# Tuning a nanobody against a DUF3343 protein from Falseniella ignava

A helix-borne histidine stands out at this site, within reach of both CDR2 and CDR3 of the starting nanobody (VHH). It belongs to the target, a DUF3343 domain-containing protein from Falseniella ignava, and the sequence here may be just one domain. All structures and outcomes below are computed, and none has been tested at the bench.

Target: MRLNVYVSFEDLYEAIEYDKIAKERGLSGKLVSVPREISSGCGYAWRTRRHSVSQLHQMMEDIKFSAIHDLS

Starting nanobody: QVQLVESGGGLVQAGGSLRLACIASGRTFSNHASAWFRQAPGKEREFVAAISWDGSSTYYGESVKGRFTISRDNAKNTVYLQMNRLKPEDTAVYFCAASNALIIKTSRESRYDFWGQGTQVTVSS

Structure prediction before any mutation:
């Protein structure tokens, strides 16, 4: 089914780096305005409709982020 | 609304051990990252340890790494903090916290949505 998973960040530099590395690693997602349900220090979050929290944990744990949210 | 209740605090001699437990009511822990924070008198609240919703990831403050272990038992809706080789500087009120996020990688307390009232741990020399 369609997922709705968000990664939140402390600042824009983290968000940009996360998006860059995710693309390099073949992940499907993009930066979007952070949804109101997510408390964040940065106005952008990285959203995927194709990757589970567990998959992101496995593939992106070495990359800086603040939190991962499942709004599916 | 979720309520978090800590237990297991008390008075212990330096070098001793205590195990704290945090039990959620009104909601299950299994969809939440959780953490322990502590606050000594006159100091700011300090990050101690965090654990992902499924227990697969744990993170520790530098001052407790190697001595404290965070764990969870989602069947019992409980998060634990095992504290070994306790030192007088570990004396503090210990707070359990939980987040609507599944993974929290930051030590910032502002990322946690639910908080317990705290349990006192006193380590005598």
């Amino acid at each position: 089914m369609r997922l709705n998973v968000y990664v939140s960040f402390e600042d824009l530099y983290e968000a940009i780096e996360y998006d860059k590395i995710a693309k390099e690693r073949g992940l499907s997602g993009k930066l979007v305005s952070v949804p109101r349900e997510i408390s964040s220090g940065c106005g952008y979050a990285w959203r995927t409709r194709r990757h589970s929290v567990s998959q992101l944990h496995q593939m992106m744990e070495d990359i800086k982020f603040s939190a991962i949210h499942d709004l599916s | 609304q979720v309520q978090l209740v800590e237990s297991g605090g008390g008075l212990v001699q330096a070098g001793g051990s205590l195990r704290l437990a945090c039990i959620a009511s009104g909601r299950t822990f299994s969809n939440h990252a959780s953490a322990w924070f502590r606050q000594a008198p006159g100091k700011e609240r300090e990050f101690v340890a965090a654990i992902s919703w499924d227990g697969s990831s744990t993170y520790y403050g530098e001052s407790v790494k190697g001595r404290f272990t965070i764990s969870r038992d989602n069947a019992k809706n409980t998060v634990y903090l095992q504290m070994n080789r306790l030192k007088p500087e570990d004396t503090a009120v210990y707070f359990c916290a939980a987040s609507n996020a599944l993974i929290i990688k930051t030590s910032r307390e502002s990322r946690y949505d639910f908080w317990g009232q705290g349990t006192q741990v006193t380590v005598s020399s």

Numbering is sequential along each chain, and replacements are always in the binder.

Initially, the binder's CDR3 pairs backbone to backbone with a target strand, Leu102 and Ile103 bonding to the target's Ile68 and Lys105 to its Ser66. The binder's Thr106, Arg108 and Arg111 meet the target's Glu10. From CDR2, Trp53, Ser57 and Tyr59 contact the target's Val53, His57 and Glu61, respectively. Each round modifies the incumbent, the best design so far.

## Round 1: p.Ser56Gly + p.Ser57Arg + p.Leu102Ser

This combination is predicted to impair binding severely. In the incumbent, Ser56 grazes the target's His57, Ser57 hydrogen-bonds to it, and Leu102 rests against the target's Val53 and Asp70. Serine offers little of leucine's greasy surface, which may matter, but the variant has no reliable pose to inspect.

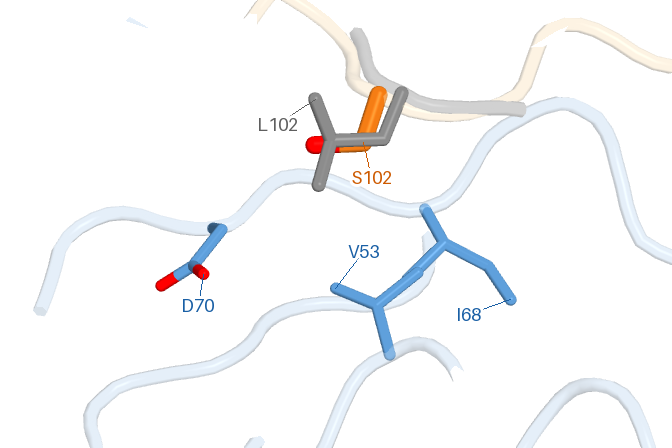
Position 102, p.Leu102Ser, with target Val53, Ile68 and Asp70; close-ups show old side chains in gray, new ones in orange and target residues in blue. The close-ups each come from a single predicted structure, whose polar contacts are dashed; the description keeps to bonds found in a majority of the models.

## Round 2: p.Ser56Val + p.Ser57Arg + p.Tyr59Phe

Predicted affinity decreases sharply. Arg57 still hydrogen-bonds to the target's His57 and lies against it and Glu61, while Val56 makes no lasting contact. Phe59 lacks tyrosine's hydroxyl and loses the bond to the target's Glu61. That loss or arginine's bulk could be responsible.

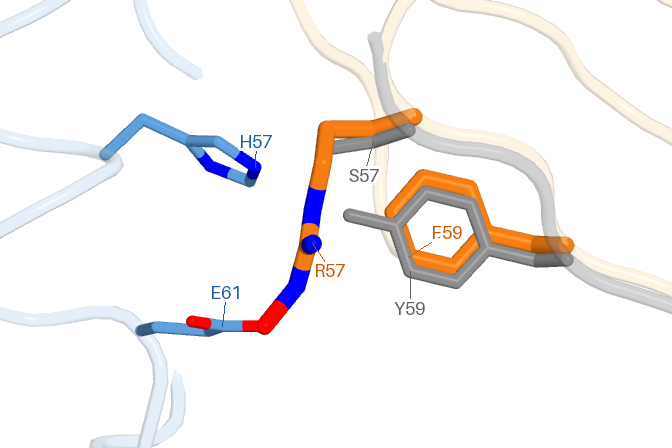
Replacements p.Ser57Arg and p.Tyr59Phe beside target His57 and Glu61.

## Round 3: p.Leu102His

The variant is a poorer predicted binder. His102 keeps leucine's contacts with the target's Val53 and Asp70 and the backbone bond to Ile68. Farther along, the binder's Arg111 gains contact with target Ser39 but loses its hydrogen bond to Ser66. The local contacts do not explain the decline, though a polar ring plausibly suits a valine neighbor less well than leucine does.

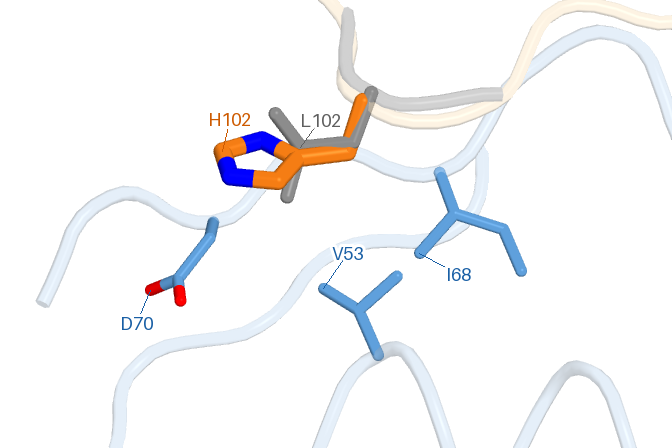
Replacement p.Leu102His with target Val53, Ile68 and Asp70.

## Round 4: p.Ala101Thr + p.Arg108Lys + p.Arg111Ile

Together these are predicted to be very harmful, and no dependable complex emerges. The incumbent's Ala101 sits against the target's His69, and both arginines form salt bridges with target Glu10. Lysine keeps the charge, but isoleucine can replace neither that bridge nor Arg111's hydrogen bond to target Ser66. Threonine might also crowd position 101.

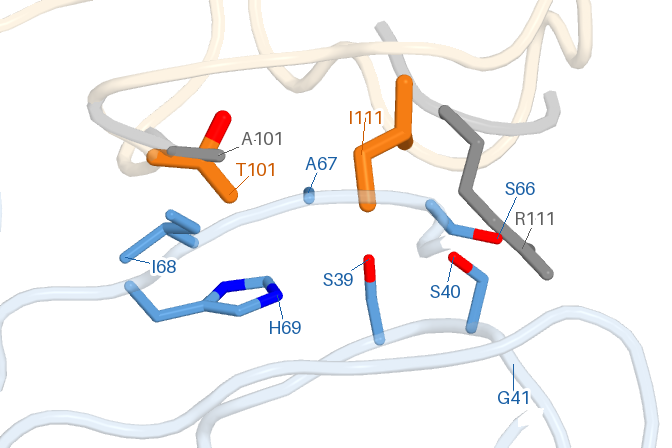
Replacements p.Arg111Ile and p.Ala101Thr near target Ser39, Ser40, Ser66 and His69.

## Round 5: p.Ile104Val + p.Arg108Lys

This pair is predicted to improve binding and becomes the incumbent. Val104, like isoleucine, only brushes the target's Ser66 and Ala67, and Lys108 preserves the salt bridge to Glu10. The binder's Thr106 gains a backbone bond to target Ser66, while Arg111 trades its Glu10 bridge for a hydrogen bond to target Ser40. Longer strand pairing may explain the gain, though neither replacement can take sole credit.

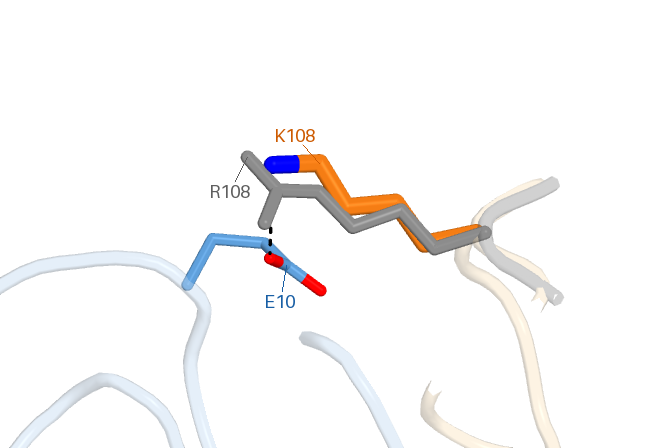
Replacement p.Arg108Lys next to target Glu10.

## Round 6: p.Ser57Leu + p.Leu102Asn + p.Lys105Gly

The result is a far poorer predicted binder with no trustworthy pose. Leu57 has no hydroxyl for the target's His57, and Asn102 puts a polar group where leucine met target Val53. Glycine removes the Lys105 side chain, which lies along the target's Phe65 and hydrogen-bonds to the backbone of Glu61 and Ile63. Any of these could be costly.

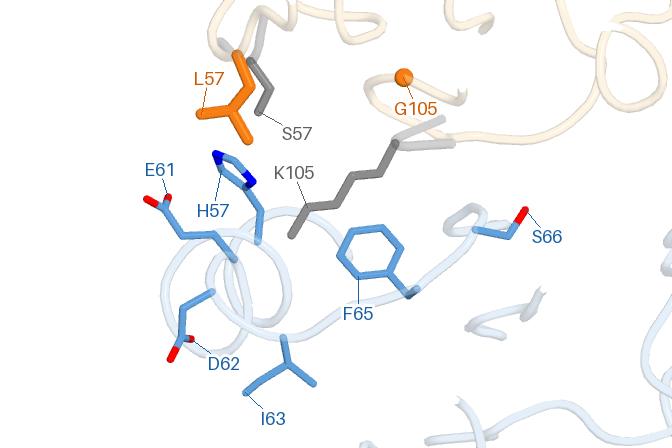
Replacements p.Lys105Gly and p.Ser57Leu, overlaid on the incumbent's pose, with target His57, Glu61, Ile63 and Phe65.

## Round 7: p.Ala101Lys

Predicted affinity decreases drastically with this single replacement. Alanine's methyl group nestles against the target's His69, whereas the lysine variant cannot be placed with confidence. The likely reading is that this spot beside the target strand has no room for a long, charged side chain.

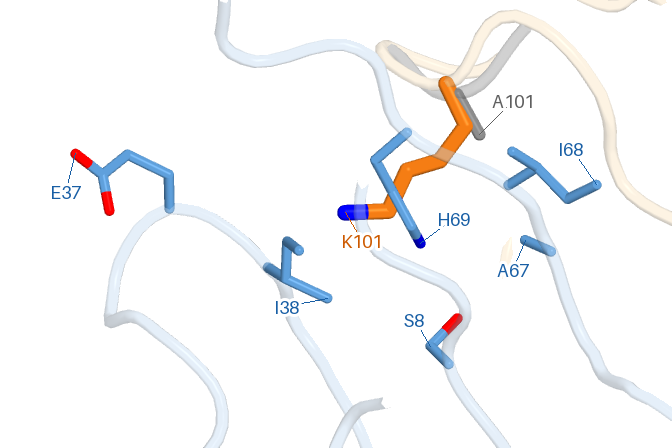
Replacement p.Ala101Lys, overlaid on the incumbent's pose, near target Glu37, Ile38, Ala67 and His69.

## Round 8: p.Ile103Tyr + p.Thr106His + p.Lys108Leu

The trio is predicted to impair binding greatly. Ile103 touches the target's Val53, His57, Phe65 and Ile68, and tyrosine loses Phe65 from that set. His106 gives up the hydrogen bonds to target Glu10 and Ser66, and uncharged Leu108 hardly reaches Glu10. Although the binder's Arg111 regains its salt bridge, Trp53 loses contact with target Val53, so the damage appears widespread.

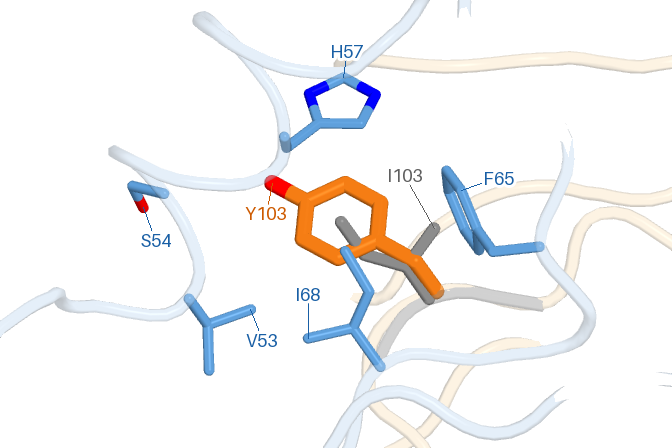
Replacement p.Ile103Tyr among target Val53, His57, Phe65 and Ile68.

## Round 9: p.Ser56Asp + p.Ser57Asn

These are predicted to be harmless but bring no gain, so the incumbent stays. Asn57 keeps the hydrogen bond to the target's His57 and also leans on it, while Asp56 makes no consistent contact. The binder's Arg111 lets go of target Ser40. A compact amide seems able to do serine's job at position 57.

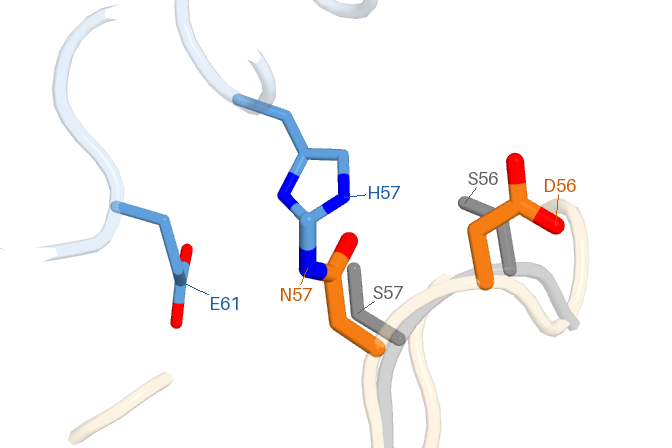
Replacements p.Ser57Asn and p.Ser56Asp with target His57 and Glu61.

## Round 10: p.Leu102Ile + p.Val104Leu + p.Lys105Asn

Predicted affinity decreases steeply, and the pose becomes uncertain. Positions 102 and 104 stay hydrophobic but change branching along the segment that pairs with the target strand. Asparagine is probably too short to reach the backbone of the target's Glu61 and Ile63 as Lys105 does, though its share of the loss is unknown.

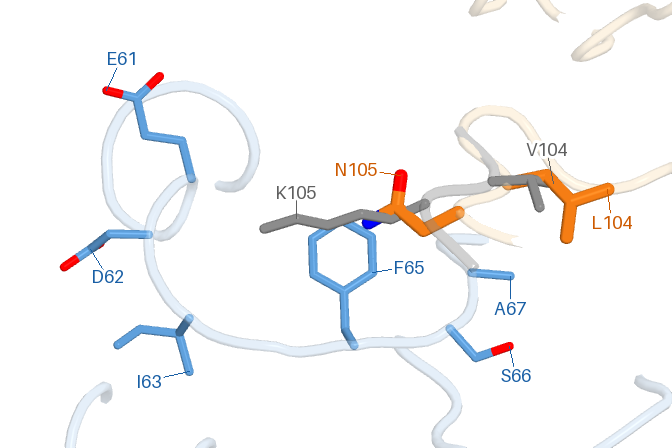
Replacements p.Lys105Asn and p.Val104Leu near target Glu61, Ile63, Phe65 and Ser66.

## Round 11: p.Ser56Glu + p.Ile103Ser + p.Lys108Arg

This set makes a much poorer predicted binder. Ser103 keeps the backbone bond to the target's Ile68 and hydrogen-bonds to His57, but gives up packing with Val53, Phe65 and Ile68. Glu56 finds no stable partner, and Arg108 still bridges to target Glu10. The emptied hydrophobic patch is the likeliest cause.

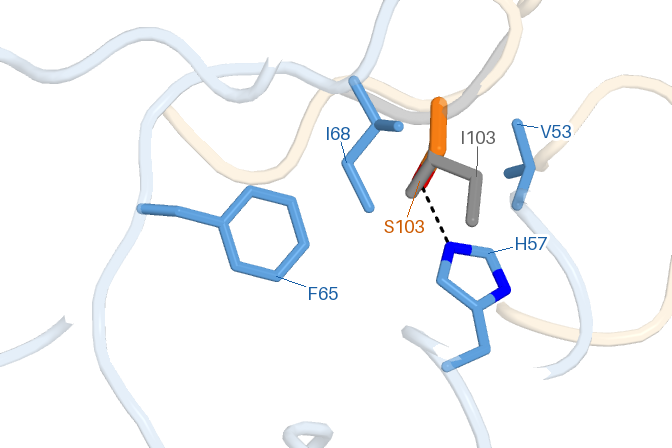
Replacement p.Ile103Ser with target Val53, His57, Phe65 and Ile68.

## Round 12: p.Leu102Arg + p.Lys105Val

The pair is predicted to be highly harmful, leaving no credible pose. Arginine might seem a match for the target's Asp70, but it replaces a leucine that also covers Val53. Valine suits strands, yet has no amine for the backbone of target Glu61 and Ile63. The two effects cannot be separated here.

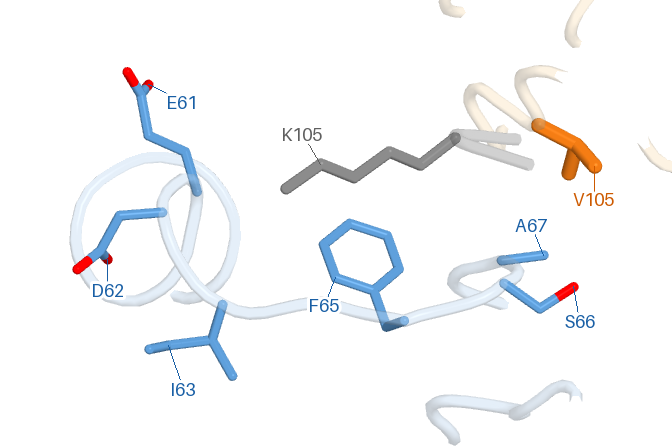
Replacement p.Lys105Val, overlaid on the incumbent's pose, near target Glu61, Ile63, Phe65 and Ser66.

## Round 13: p.Ser52Asn

Predicted affinity increases, and this variant takes over as incumbent. Ser52 in CDR2 has no regular target contact, while the longer Asn52 just reaches the target's His57. The binder's Arg111 recovers its salt bridge to target Glu10 and drops its hydrogen bond to Ser40. The gain belongs to this replacement, but so light a touch hardly explains it, and the effect may be indirect.

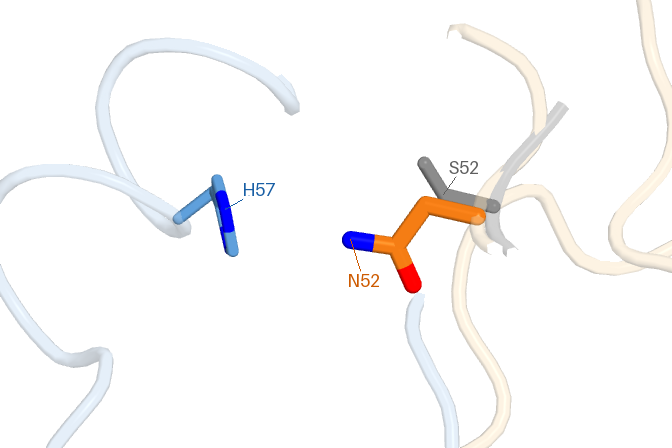
Replacement p.Ser52Asn beside target His57.

## Round 14: p.His32Arg

Predicted affinity is essentially unchanged, and the replacement is not kept. Neither histidine nor arginine at this CDR1 position holds a contact with the target, so the added charge presumably has nothing to work on.

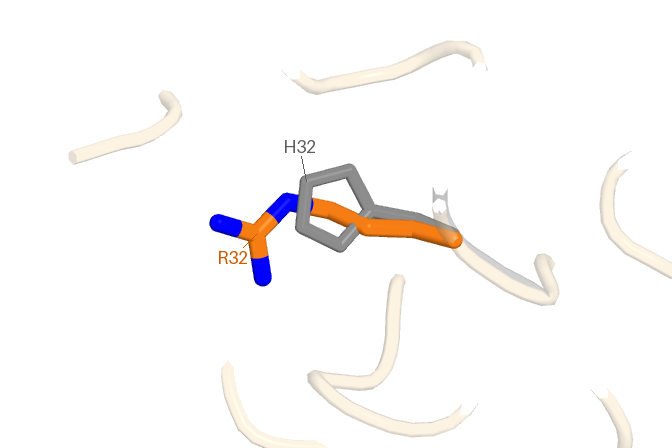
Replacement p.His32Arg, with no target residue near enough to draw.

## Round 15: p.Thr28Ser + p.Thr106Ser + p.Glu109Pro

The combination is predicted to be helpful and is carried forward. In the incumbent, Thr106 now only rests on the target's Ser66, whereas Ser106 adds a backbone bond to it and a hydrogen bond to Glu10. The binder's Ser110 and Arg111 also gain hydrogen bonds to target Ser39. Positions 28 and 109 stay off the target, though proline may stiffen CDR3 or remove an acid's repulsion. The credit goes to the set.

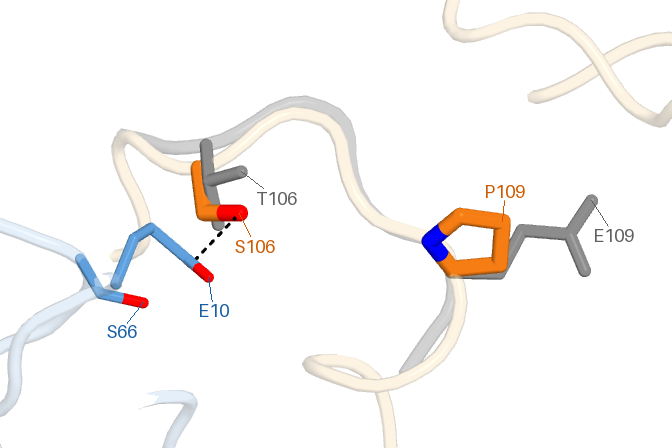
Replacements p.Thr106Ser and p.Glu109Pro with target Glu10 and Ser66.

## Round 16: p.Ile103Arg + p.Ser106Thr + p.Arg111Leu

These are predicted to impair binding heavily. Arg103 forms a salt bridge with the target's Glu61 but abandons Val53 and His57. Thr106 loses serine's hydrogen bonds, and Leu111 merely touches target Ser66, without arginine's bonds to Glu10, Ser39 and Ser66. The binder's Ser56 and Ser57 also lose their bonds to target His57. The new charge pair apparently cannot repay all that.

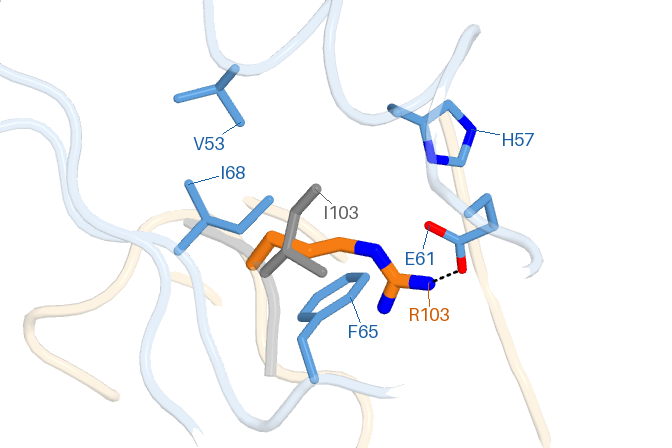
Replacement p.Ile103Arg among target Val53, His57, Glu61, Phe65 and Ile68.

## Round 17: p.Ala101Thr + p.Lys105Ala + p.Arg111Gln

A far poorer predicted binder results, with no convincing pose. Threonine adds bulk against the target's His69, alanine removes lysine's reach to Glu61 and Ile63, and glutamine cannot form a salt bridge with Glu10. Each is a plausible contributor.

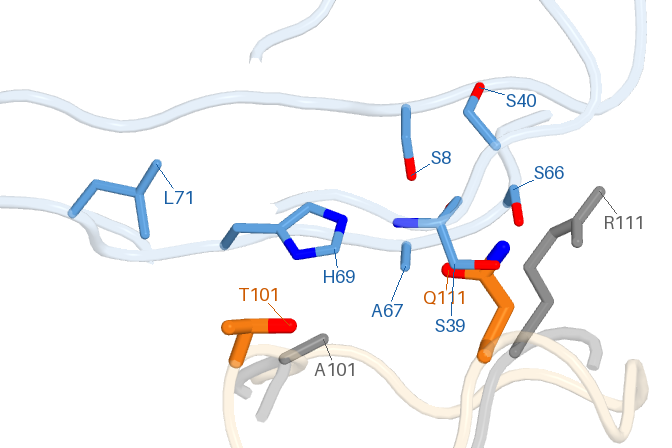
Replacements p.Arg111Gln and p.Ala101Thr, overlaid on the incumbent's pose, near target Ser39, Ser40, Ser66 and His69.

## Round 18: p.Ser56Thr

This replacement is predicted to be neutral, and the incumbent stands. Ser56 now hydrogen-bonds to the target's His57, while threonine only skims it. That bond seems to add little, perhaps because the binder's Ser57 already serves the same histidine.

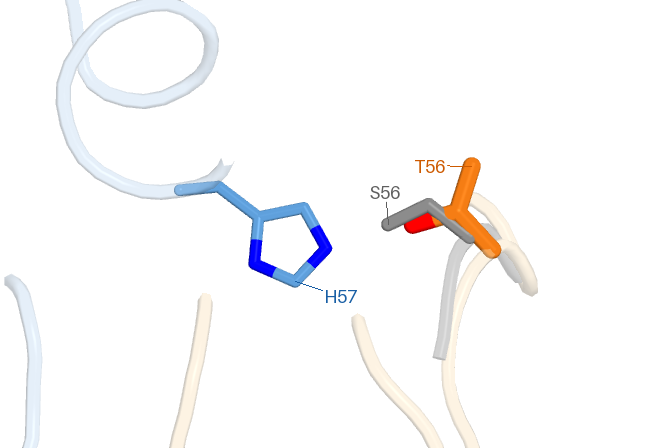
Replacement p.Ser56Thr next to target His57.

## Round 19: p.Tyr59Asn + p.Ser106Ala + p.Arg111Phe

Predicted affinity decreases, and the set is dropped. Asn59 loses tyrosine's faint contact with the target's His57. Ala106 keeps the backbone bond to target Ser66 but has no hydroxyl for Glu10. Phe111 lies against target Ser66 without arginine's polar bonds, and the binder's Ser57 and Ser110 lose their bonds to target His57 and Ser39. The thinner polar network probably accounts for the decline.

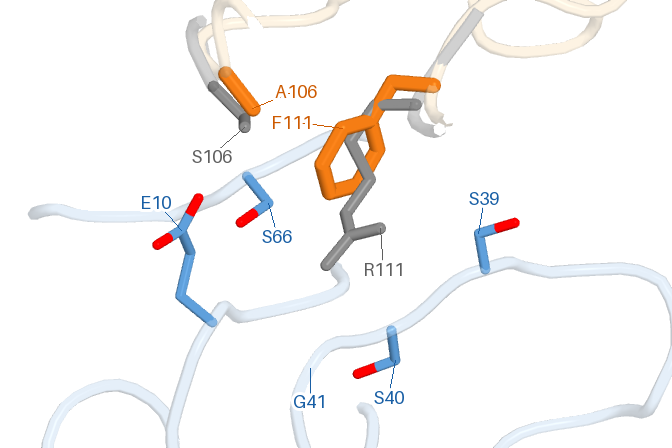
Replacements p.Arg111Phe and p.Ser106Ala with target Glu10, Ser39, Ser40 and Ser66.

## The resulting design and what the target wants

The best design comes from round 15 and carries p.Thr28Ser + p.Ser52Asn + p.Ile104Val + p.Thr106Ser + p.Arg108Lys + p.Glu109Pro. It is a far better predicted binder than the start, with a confidently modelled interface.

Final nanobody: QVQLVESGGGLVQAGGSLRLACIASGRSFSNHASAWFRQAPGKEREFVAAINWDGSSTYYGESVKGRFTISRDNAKNTVYLQMNRLKPEDTAVYFCAASNALIVKSSKPSRYDFWGQGTQVTVSS

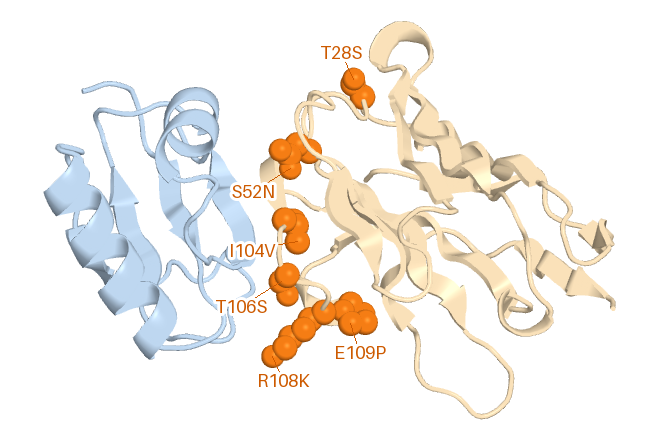
The final complex, with the target in pale blue, the binder in pale orange and side chains that differ from the start as orange spheres.

The predictions favor a CDR3 that pairs with the target strand at Ser66 and Ile68. Along it, they favor small Ala101 against the target's His69, Leu102 against Val53, and Ile103 in the patch formed by Val53, His57, Phe65 and Ile68. Lys105 supplies a long, amine-tipped chain that reaches the target backbone at Glu61 and Ile63.

Around the target's Glu10 and Ser39, polar and basic partners fare best: the binder's Ser106, Lys108 and Arg111. Near the target's His57, the predictions favor compact polar CDR2 residues, with asparagine at 52, serine or asparagine at 57, and some latitude at 56.

The clearest things to avoid are lysine at binder position 101 and histidine at 102, each predicted to be harmful alone. Replacing Ile103 or Lys105, or removing the charge at 108 or 111, also accompanies a predicted loss every time, although that evidence comes only from combined replacements.